# Fitting a helical minibinder to a Hypoxylaceae hypersensitive response-inducing protein

This site on the hypersensitive response-inducing protein from Hypoxylaceae poses a problem of mixed chemistry. Its strands and loops set nonpolar side chains among polar and charged ones, so a binder must cover the former without leaving the latter short of water or bonding partners.

Target sequence: MKFSAAAVLFAAAAAAGSVAERDAVFSVSSFSAGCMRHSTQCVYHFFLSSPGAGEAKPVECSAPGPAGPNGELPEIKQGKCTDAAKSFNVAKVAEGLNFSVTSGEQTASHLIPKSQLVTSDEPNNVVQNYNGPTSFELTQ

Starting binder, with 63 residues in three helices: MEELERRAYRLLRKAKRSEDLDEIYEYLAQAIDIMLNSDNFEFIKRIYEKVEKIYDEVERRQQ

This is the structural model for those sequences.
Amino acid sequence: MKFSAAAVLFAAAAAAGSVAERDAVFSVSSFSAGCMRHSTQCVYHFFLSSPGAGEAKPVECSAPGPAGPNGELPEIKQGKCTDAAKSFNVAKVAEGLNFSVTSGEQTASHLIPKSQLVTSDEPNNVVQNYNGPTSFELTQ
Amino acid sequence: MEELERRAYRLLRKAKRSEDLDEIYEYLAQAIDIMLNSDNFEFIKRIYEKVEKIYDEVERRQQ
């Protein structure tokens, strides 16, 4: 009498697999964005690197900006970086925030969807904060 | 520049010790004003984080 105990093999092909990633130009890390309670001010802050840079020191970028009327994260037209050749932009779009970095003539972007923008429910202090991945890539 | 940064941290400590909401708001507003005039991105992030932590503590006390 022979019984094979079938091992349950869980082979998770985690995604569409080898779909080629868009050409990443920059990697963002430690990304944070939020508006301070009881304040008219918000802060974007992140580190920026090139995917193939290896040991290169990451560039630090930040901008404060005034919140919108409902405590919304603001647009940023010329966010500064420690590398003066780089700047960042945040534009409001229908789907959320279009976050982009320009270095010379090269511009790469990432859409921050509205689902990653969380509004506090405090009755007298509504502020918006980013609650998505702290790392992501910027593409053309 | 370093003197202004030290002043901002003193304002945050005063806000953390205070039990008067109006005092807390005023100290934080002054620290934020220093932050807005800074080109030190690490300092900007640190002030932002500390301001939010102080408000977390204030709200915890109000519960």

All structures and binding effects here are computed, and none has been checked by experiment. Each variant is built on the best design so far, called the parent, and compared with it.

## The third helix across the strands

The first variant puts glycine in place of binder Tyr48 and tyrosine in place of Glu52. Tyr48 lies against target Gly34, Met36 and Val43, while Glu52 touches Met36 and holds target Arg37 through backbone hydrogen bonding and a salt bridge. Predicted affinity is far lower, and no reliable bound arrangement emerges. Lost packing, lost charge pairing and glycine's poor helix propensity could all contribute.

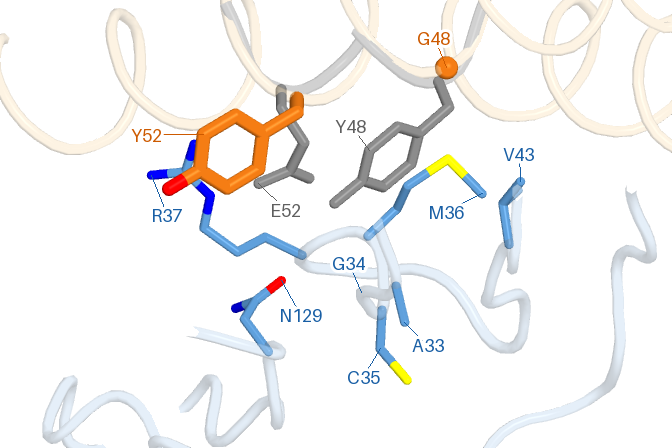
Gly48 and Tyr52, overlaid on the parent's pose near target Met36, Arg37 and Val43, with old side chains gray, new ones orange and target residues blue. Here and below, any dashes link polar atoms that lie close in one sampled model; the text follows the consensus of the predictions, so the two can differ.

Asparagine in place of Tyr48, the ring over target Met36 and Val43, comes with isoleucine in place of Leu12, a first-helix residue without steady target contact. The result is much lower predicted affinity, with the binder's placement uncertain. A small polar amide probably covers this nonpolar patch poorly, though the swaps are not separated.

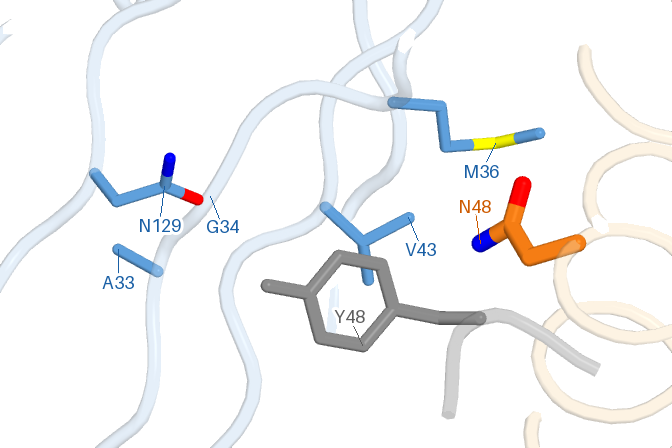
Asparagine in place of Tyr48, near target Gly34, Met36 and Val43.

Serine goes in place of binder Glu42, which forms a backbone hydrogen bond with target Glu60. Predicted affinity is higher, and this variant becomes the parent. Ser42 keeps the same bond, so the gain may come from removing a negative charge near the target's carboxylate.

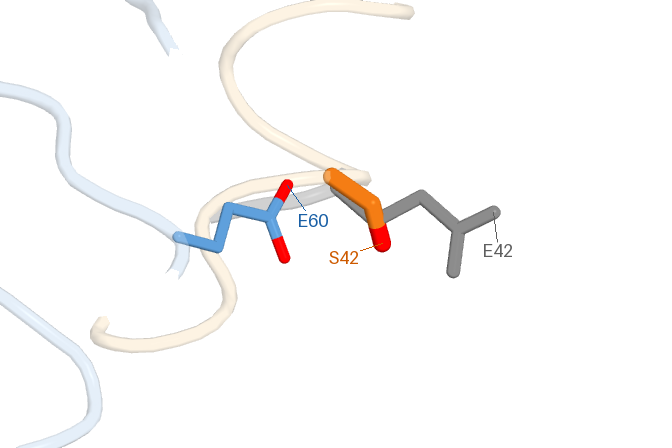
Serine in place of Glu42, beside target Glu60.

Threonine in place of Phe41 is paired with tyrosine in place of Glu52, the partner of target Arg37. Phe41 spreads over target Glu60 to Ser62 and Lys80 to Thr82. This pair has far lower predicted affinity and no dependable docking position. It alters both ends of the helix's binding face, and either change could be responsible.

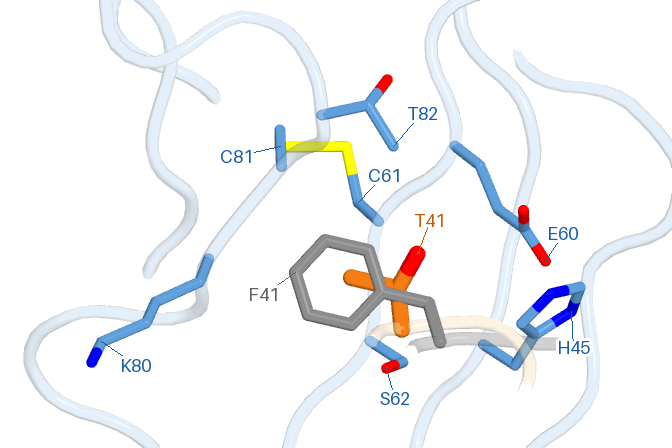
Threonine in place of Phe41, near target Glu60, Ser62 and Lys80.

Another variant has proline in place of the same Phe41 and glutamate in place of Lys50, which has no lasting target contact. Predicted affinity comes out higher, and both swaps join Ser42 in the parent. Pro41 rests on target Glu60, Cys61, Ser62 and Thr82, and binder Ile44 now reaches Ser62. Proline often suits a helix's first turn and may allow closer seating, but Glu50 could also contribute.

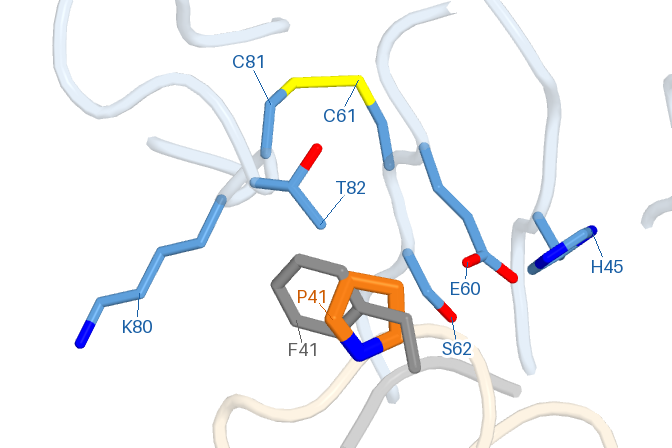
Proline in place of Phe41, near target Glu60, Cys61, Ser62 and Thr82.

## Around target Met36 and Arg37

Leucine in place of binder Ile32, which touches target Met36 and Gln41, accompanies phenylalanine in place of Tyr48, over target Gly34, Met36 and Val43. Predicted affinity is lower. Leu32 misses Gln41, and Phe48 trades Gly34 for target Cys35 and Cys42. Binder Tyr55 gains Met36, but Tyr25 leaves target His38 and Glu52 loses its backbone hydrogen bonding with Arg37. Together, these conservative swaps seem to shift the fit along the loop.

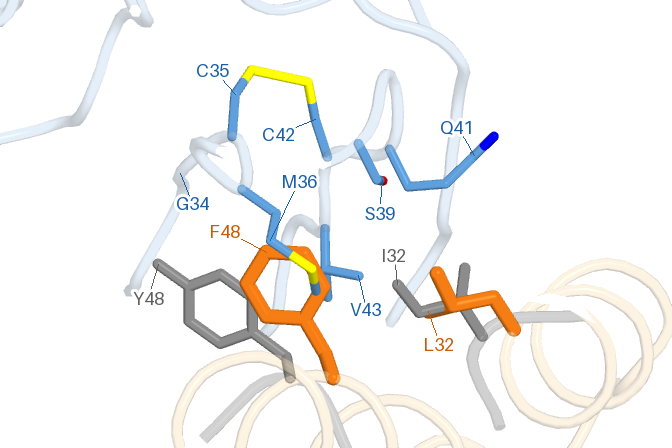
Leucine and phenylalanine in place of Ile32 and Tyr48, around target Met36, Gln41 and Val43.

Valine in place of Tyr48, on that same patch, is combined with glutamine in place of Asp39, a loop residue that grazes target Lys80. The variant is lower in predicted affinity. Gln39 settles against Lys80, but Val48 misses target Gly34, while binder Ile32 and Glu52 lose target Gln41 and Met36, respectively. Valine is probably too short to stand in for the ring.

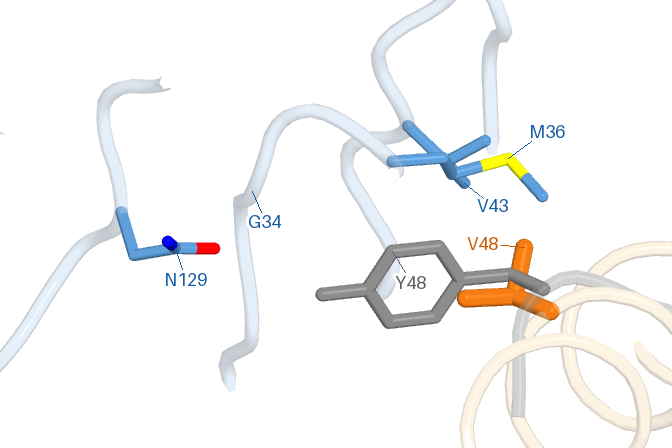
Valine in place of Tyr48, near target Gly34, Met36 and Val43.

Methionine goes in place of binder Glu59, which pairs with target Arg37 but also sits near the like-charged target Glu122. Predicted affinity is essentially unchanged, and the parent stays. Met59 finds no steady partner, so losing an attraction and a repulsion together may roughly cancel.

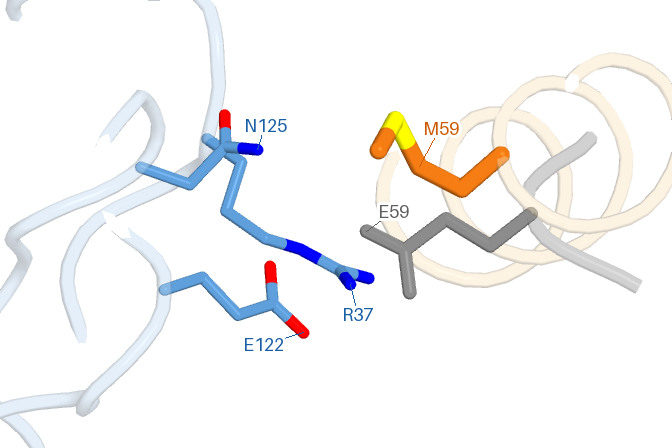
Methionine in place of Glu59, near target Arg37 and Glu122.

Isoleucine in place of Glu52, which engages target Met36 and Arg37, comes with leucine in place of Ile32, which spans target Met36 and Gln41. Together they lower predicted affinity. Both new side chains touch only Met36, although binder Asp39 gains a salt bridge to target Lys80. Losing Glu52's bonds to Arg37 is a plausible cost, but it cannot be separated from the leucine's effect.

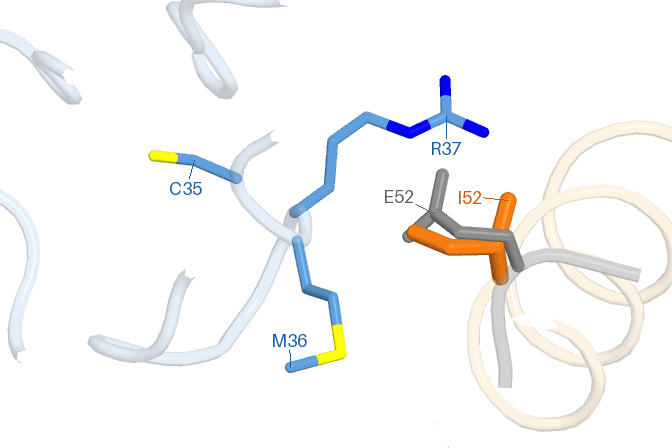
Isoleucine in place of Glu52, beside target Met36 and Arg37.

## The strands at target Gln41 and Ser62

Glutamine takes the place of binder Pro41, which sits on target Glu60 to Ser62 and Thr82, and tyrosine takes that of Glu59, a partner of target Arg37. Predicted affinity falls below the parent's. The glutamine misses Thr82 and binder Ile44 loses Ser62, suggesting that proline seats this end better. New contacts from binder Tyr59, Asp39 and Tyr55 to target Glu122, Lys80 and Arg37, respectively, do not appear to compensate.

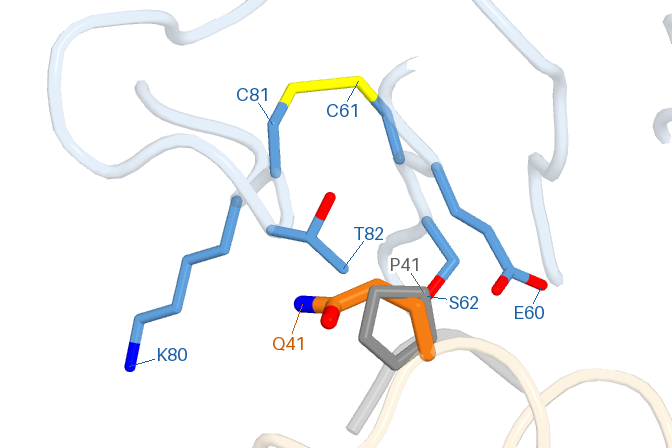
Glutamine in place of Pro41, near target Glu60, Ser62 and Thr82.

Leucine in place of Ile32, against target Met36 and Gln41, now appears alone. Predicted affinity is lower. Leu32 keeps Met36 but again misses Gln41, and binder Tyr25 slips off target His38. Since leucine and isoleucine are isomers, shape is the likely cause, and this swap may explain some of the loss in the earlier variants that carry it.

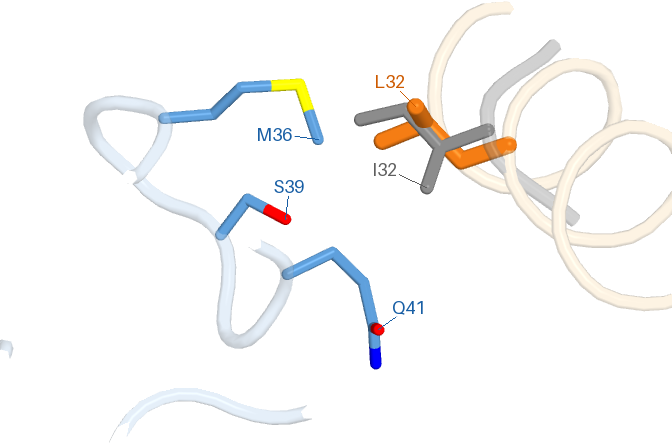
Leucine in place of Ile32, near target Met36 and Gln41.

Phenylalanine in place of binder Leu36, which lies on target Gln41 and Pro64, is joined by glutamine in place of Pro41, on the strand around target Cys61. The combination gives lower predicted affinity. Phe36 keeps leucine's partners. The glutamine exchanges target Cys61 and Thr82 for Lys80, Cys81 and a backbone hydrogen bond with Ser62, and binder Asp39 pairs with Lys80. These contacts do not readily explain the decline.

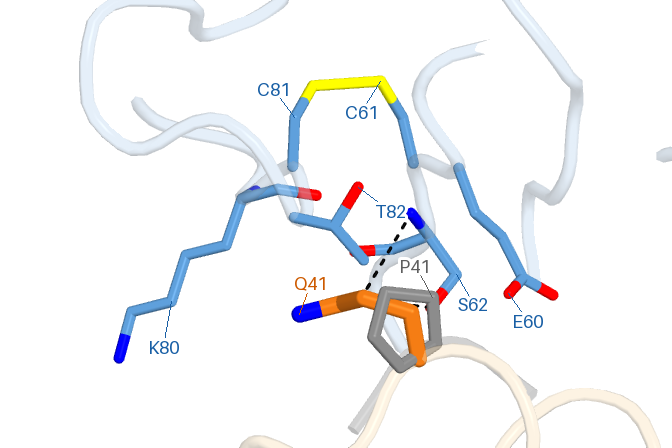
Glutamine in place of Pro41, near target Ser62, Lys80 and Cys81.

Phenylalanine in place of Leu36, over target Gln41 and Pro64, returns with alanine in place of Ser38, a binder loop residue with no steady partner. Again predicted affinity is lower. Phe36 adds target Gly65, Ala38 stays clear, and binder Tyr25 loses target His38. Both variants with Phe36 decline, hinting that the ring is too bulky, though neither isolates it.

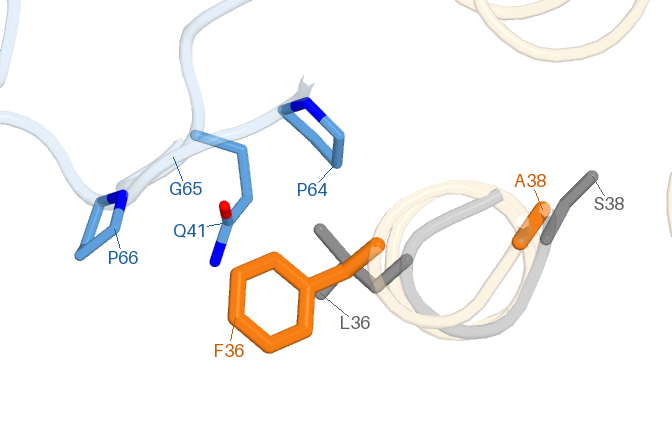
Phenylalanine and alanine in place of Leu36 and Ser38, with target Gln41, Pro64 and Gly65.

## The target's His38 loop and adjoining strands

Histidine goes in place of Ile32, against target Met36 and Gln41, and glutamine in place of Lys45, which lies on target His45 and hydrogen-bonds to target Ser32. Predicted affinity drops sharply. The glutamine preserves lysine's contacts, and the histidine keeps isoleucine's while adding a hydrogen bond to target Ser39. However, binder Tyr25 and Glu52 lose target His38 and Met36, respectively. Burying a polar ring beside methionine may cost more than the new bond returns.

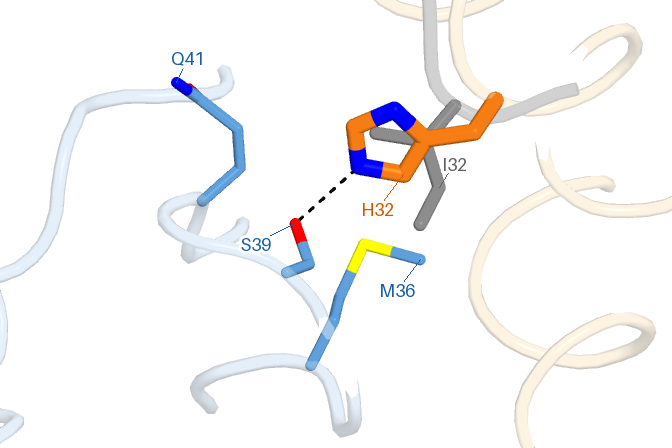
Histidine in place of Ile32, near target Met36, Ser39 and Gln41.

Histidine in place of binder Tyr25 changes a second-helix ring that leans on target His38. Predicted affinity holds about level, and the swap is not carried forward. His25 makes the same contact, suggesting that either flat ring serves here.

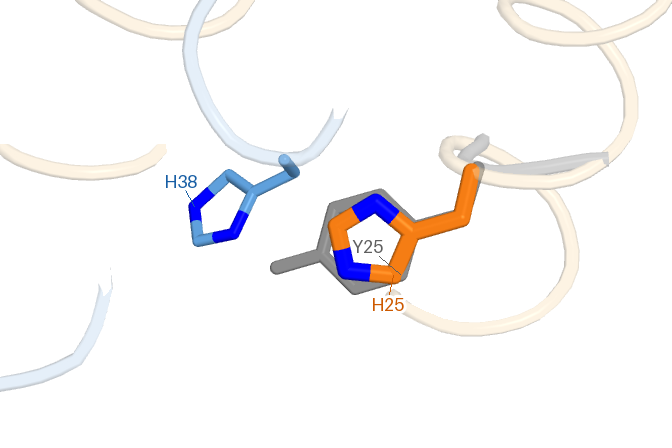
Histidine in place of Tyr25, beside target His38.

Aspartate in place of Tyr55, which covers target Arg37 and His38, comes with serine in place of Glu59, salt-bridged to Arg37. There is little change in predicted affinity, so the parent remains. Asp55 keeps tyrosine's partners and hydrogen-bonds to His38, while Ser59 loses touch with the target and binder Glu52 gives up a hydrogen bond to Arg37's backbone. Gains and losses may balance.

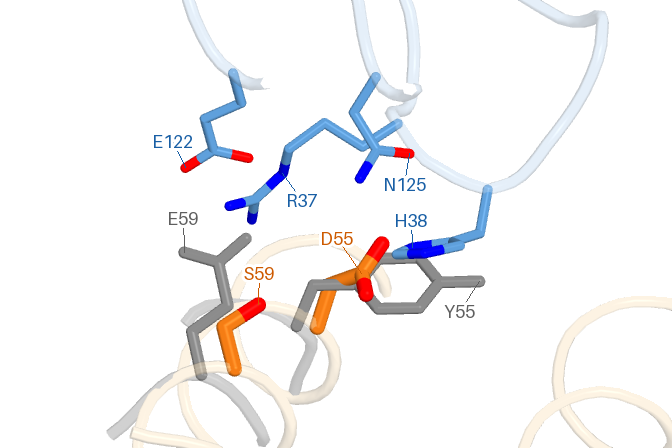
Aspartate and serine in place of Tyr55 and Glu59, near target Arg37, His38 and Glu122.

Threonine stands in place of Ile32, on target Met36 and Gln41, and tryptophan in place of Asp39, which only brushes target Lys80. Far lower predicted affinity follows. Trp39 lies against Lys80, and Thr32 retains only Met36. Threonine branches like isoleucine but is shorter and polar, which probably suits this spot poorly, although the tryptophan may share the blame.

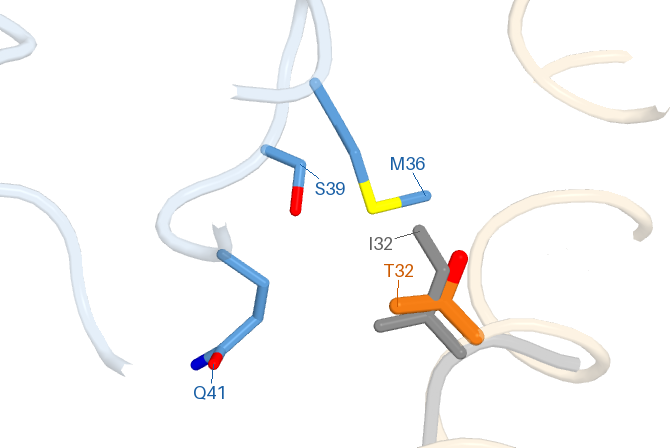
Threonine in place of Ile32, near target Met36 and Gln41.

Serine in place of Lys45, which meets target Ser32 and His45, accompanies leucine in place of Tyr48, over target Gly34, Met36 and Val43. Predicted affinity is much lower. Ser45 stays on His45 but bonds to target Glu60 instead of Ser32, and Leu48 misses Gly34. Binder Ile32 and Met35 lose target Gln41 and Val43, respectively, and Pro41 shifts toward target Lys80. The smaller side chains appear to disturb packing across the face.

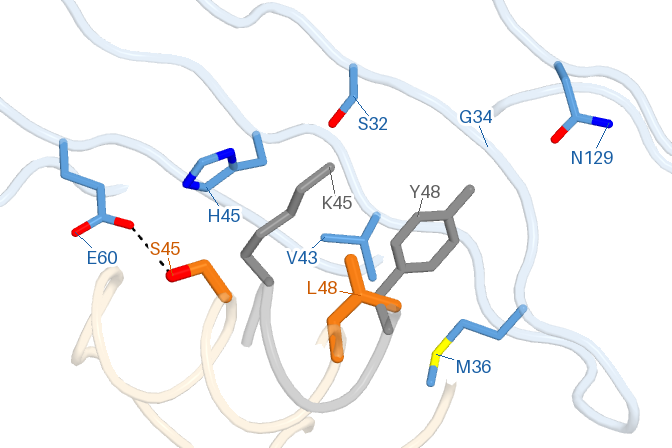
Serine and leucine in place of Lys45 and Tyr48, near target Gly34, Val43, His45 and Glu60.

Serine in place of Glu2, at the binder's amino terminus, is paired with phenylalanine in place of Leu21, on the second helix. Neither old residue touches the target consistently. Predicted affinity is higher, and both swaps are kept. Phe21 joins binder Tyr25 against target His38, while Ser2 makes no steady contact. The added aromatic packing is the likelier explanation, though no variant isolates it.

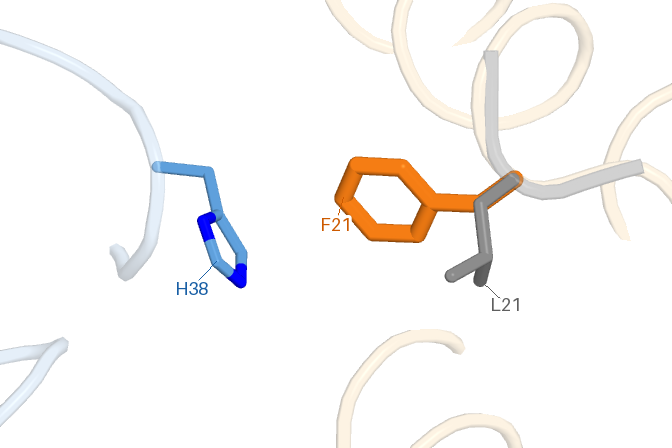
Phenylalanine in place of Leu21, beside target His38.

## The whole interface

The best design of the series carries Ser2, Phe21, Pro41, Ser42 and Glu50. Its predicted affinity is far higher than the starting binder's, and its interface is modeled with confidence.

Final sequence: MSELERRAYRLLRKAKRSEDFDEIYEYLAQAIDIMLNSDNPSFIKRIYEEVEKIYDEVERRQQ

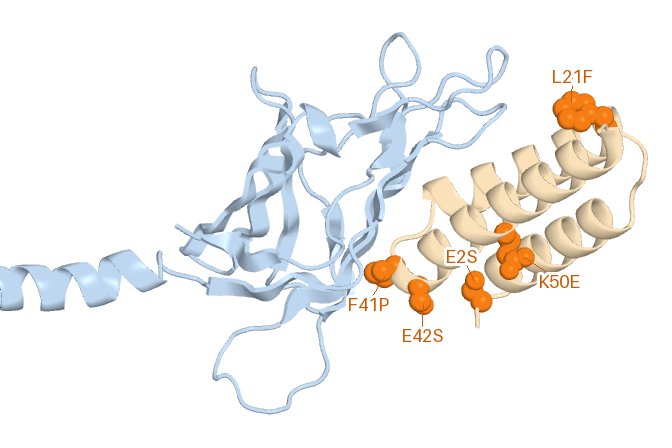
The final complex, with the target pale blue, the binder pale orange and side chains that differ from the start as orange spheres.

The predictions favor a closely fitted, largely nonpolar center over target Met36 and Val43, built around binder Ile32 and Tyr48 with support from Met35, Ile44 and Val51. Position 32 appears to need a nonpolar shape that also reaches target Gln41, and even leucine falls short. Position 48 favors tyrosine, which reaches target Gly34. Every replacement there comes with lower predicted affinity, though always alongside another swap.

Around that center, the modeled preference is for binder Glu52 against target Arg37, leucine rather than phenylalanine at binder position 36, and aromatic rings at 21 and 25 beside target His38. Near target Glu60, it is for compact, uncharged residues such as Pro41 and Ser42. Binder positions 55 and 59 tolerate some change. The predictions argue against shrinking the central side chains, putting polar ones at position 32, or accepting a swap merely because it adds a contact.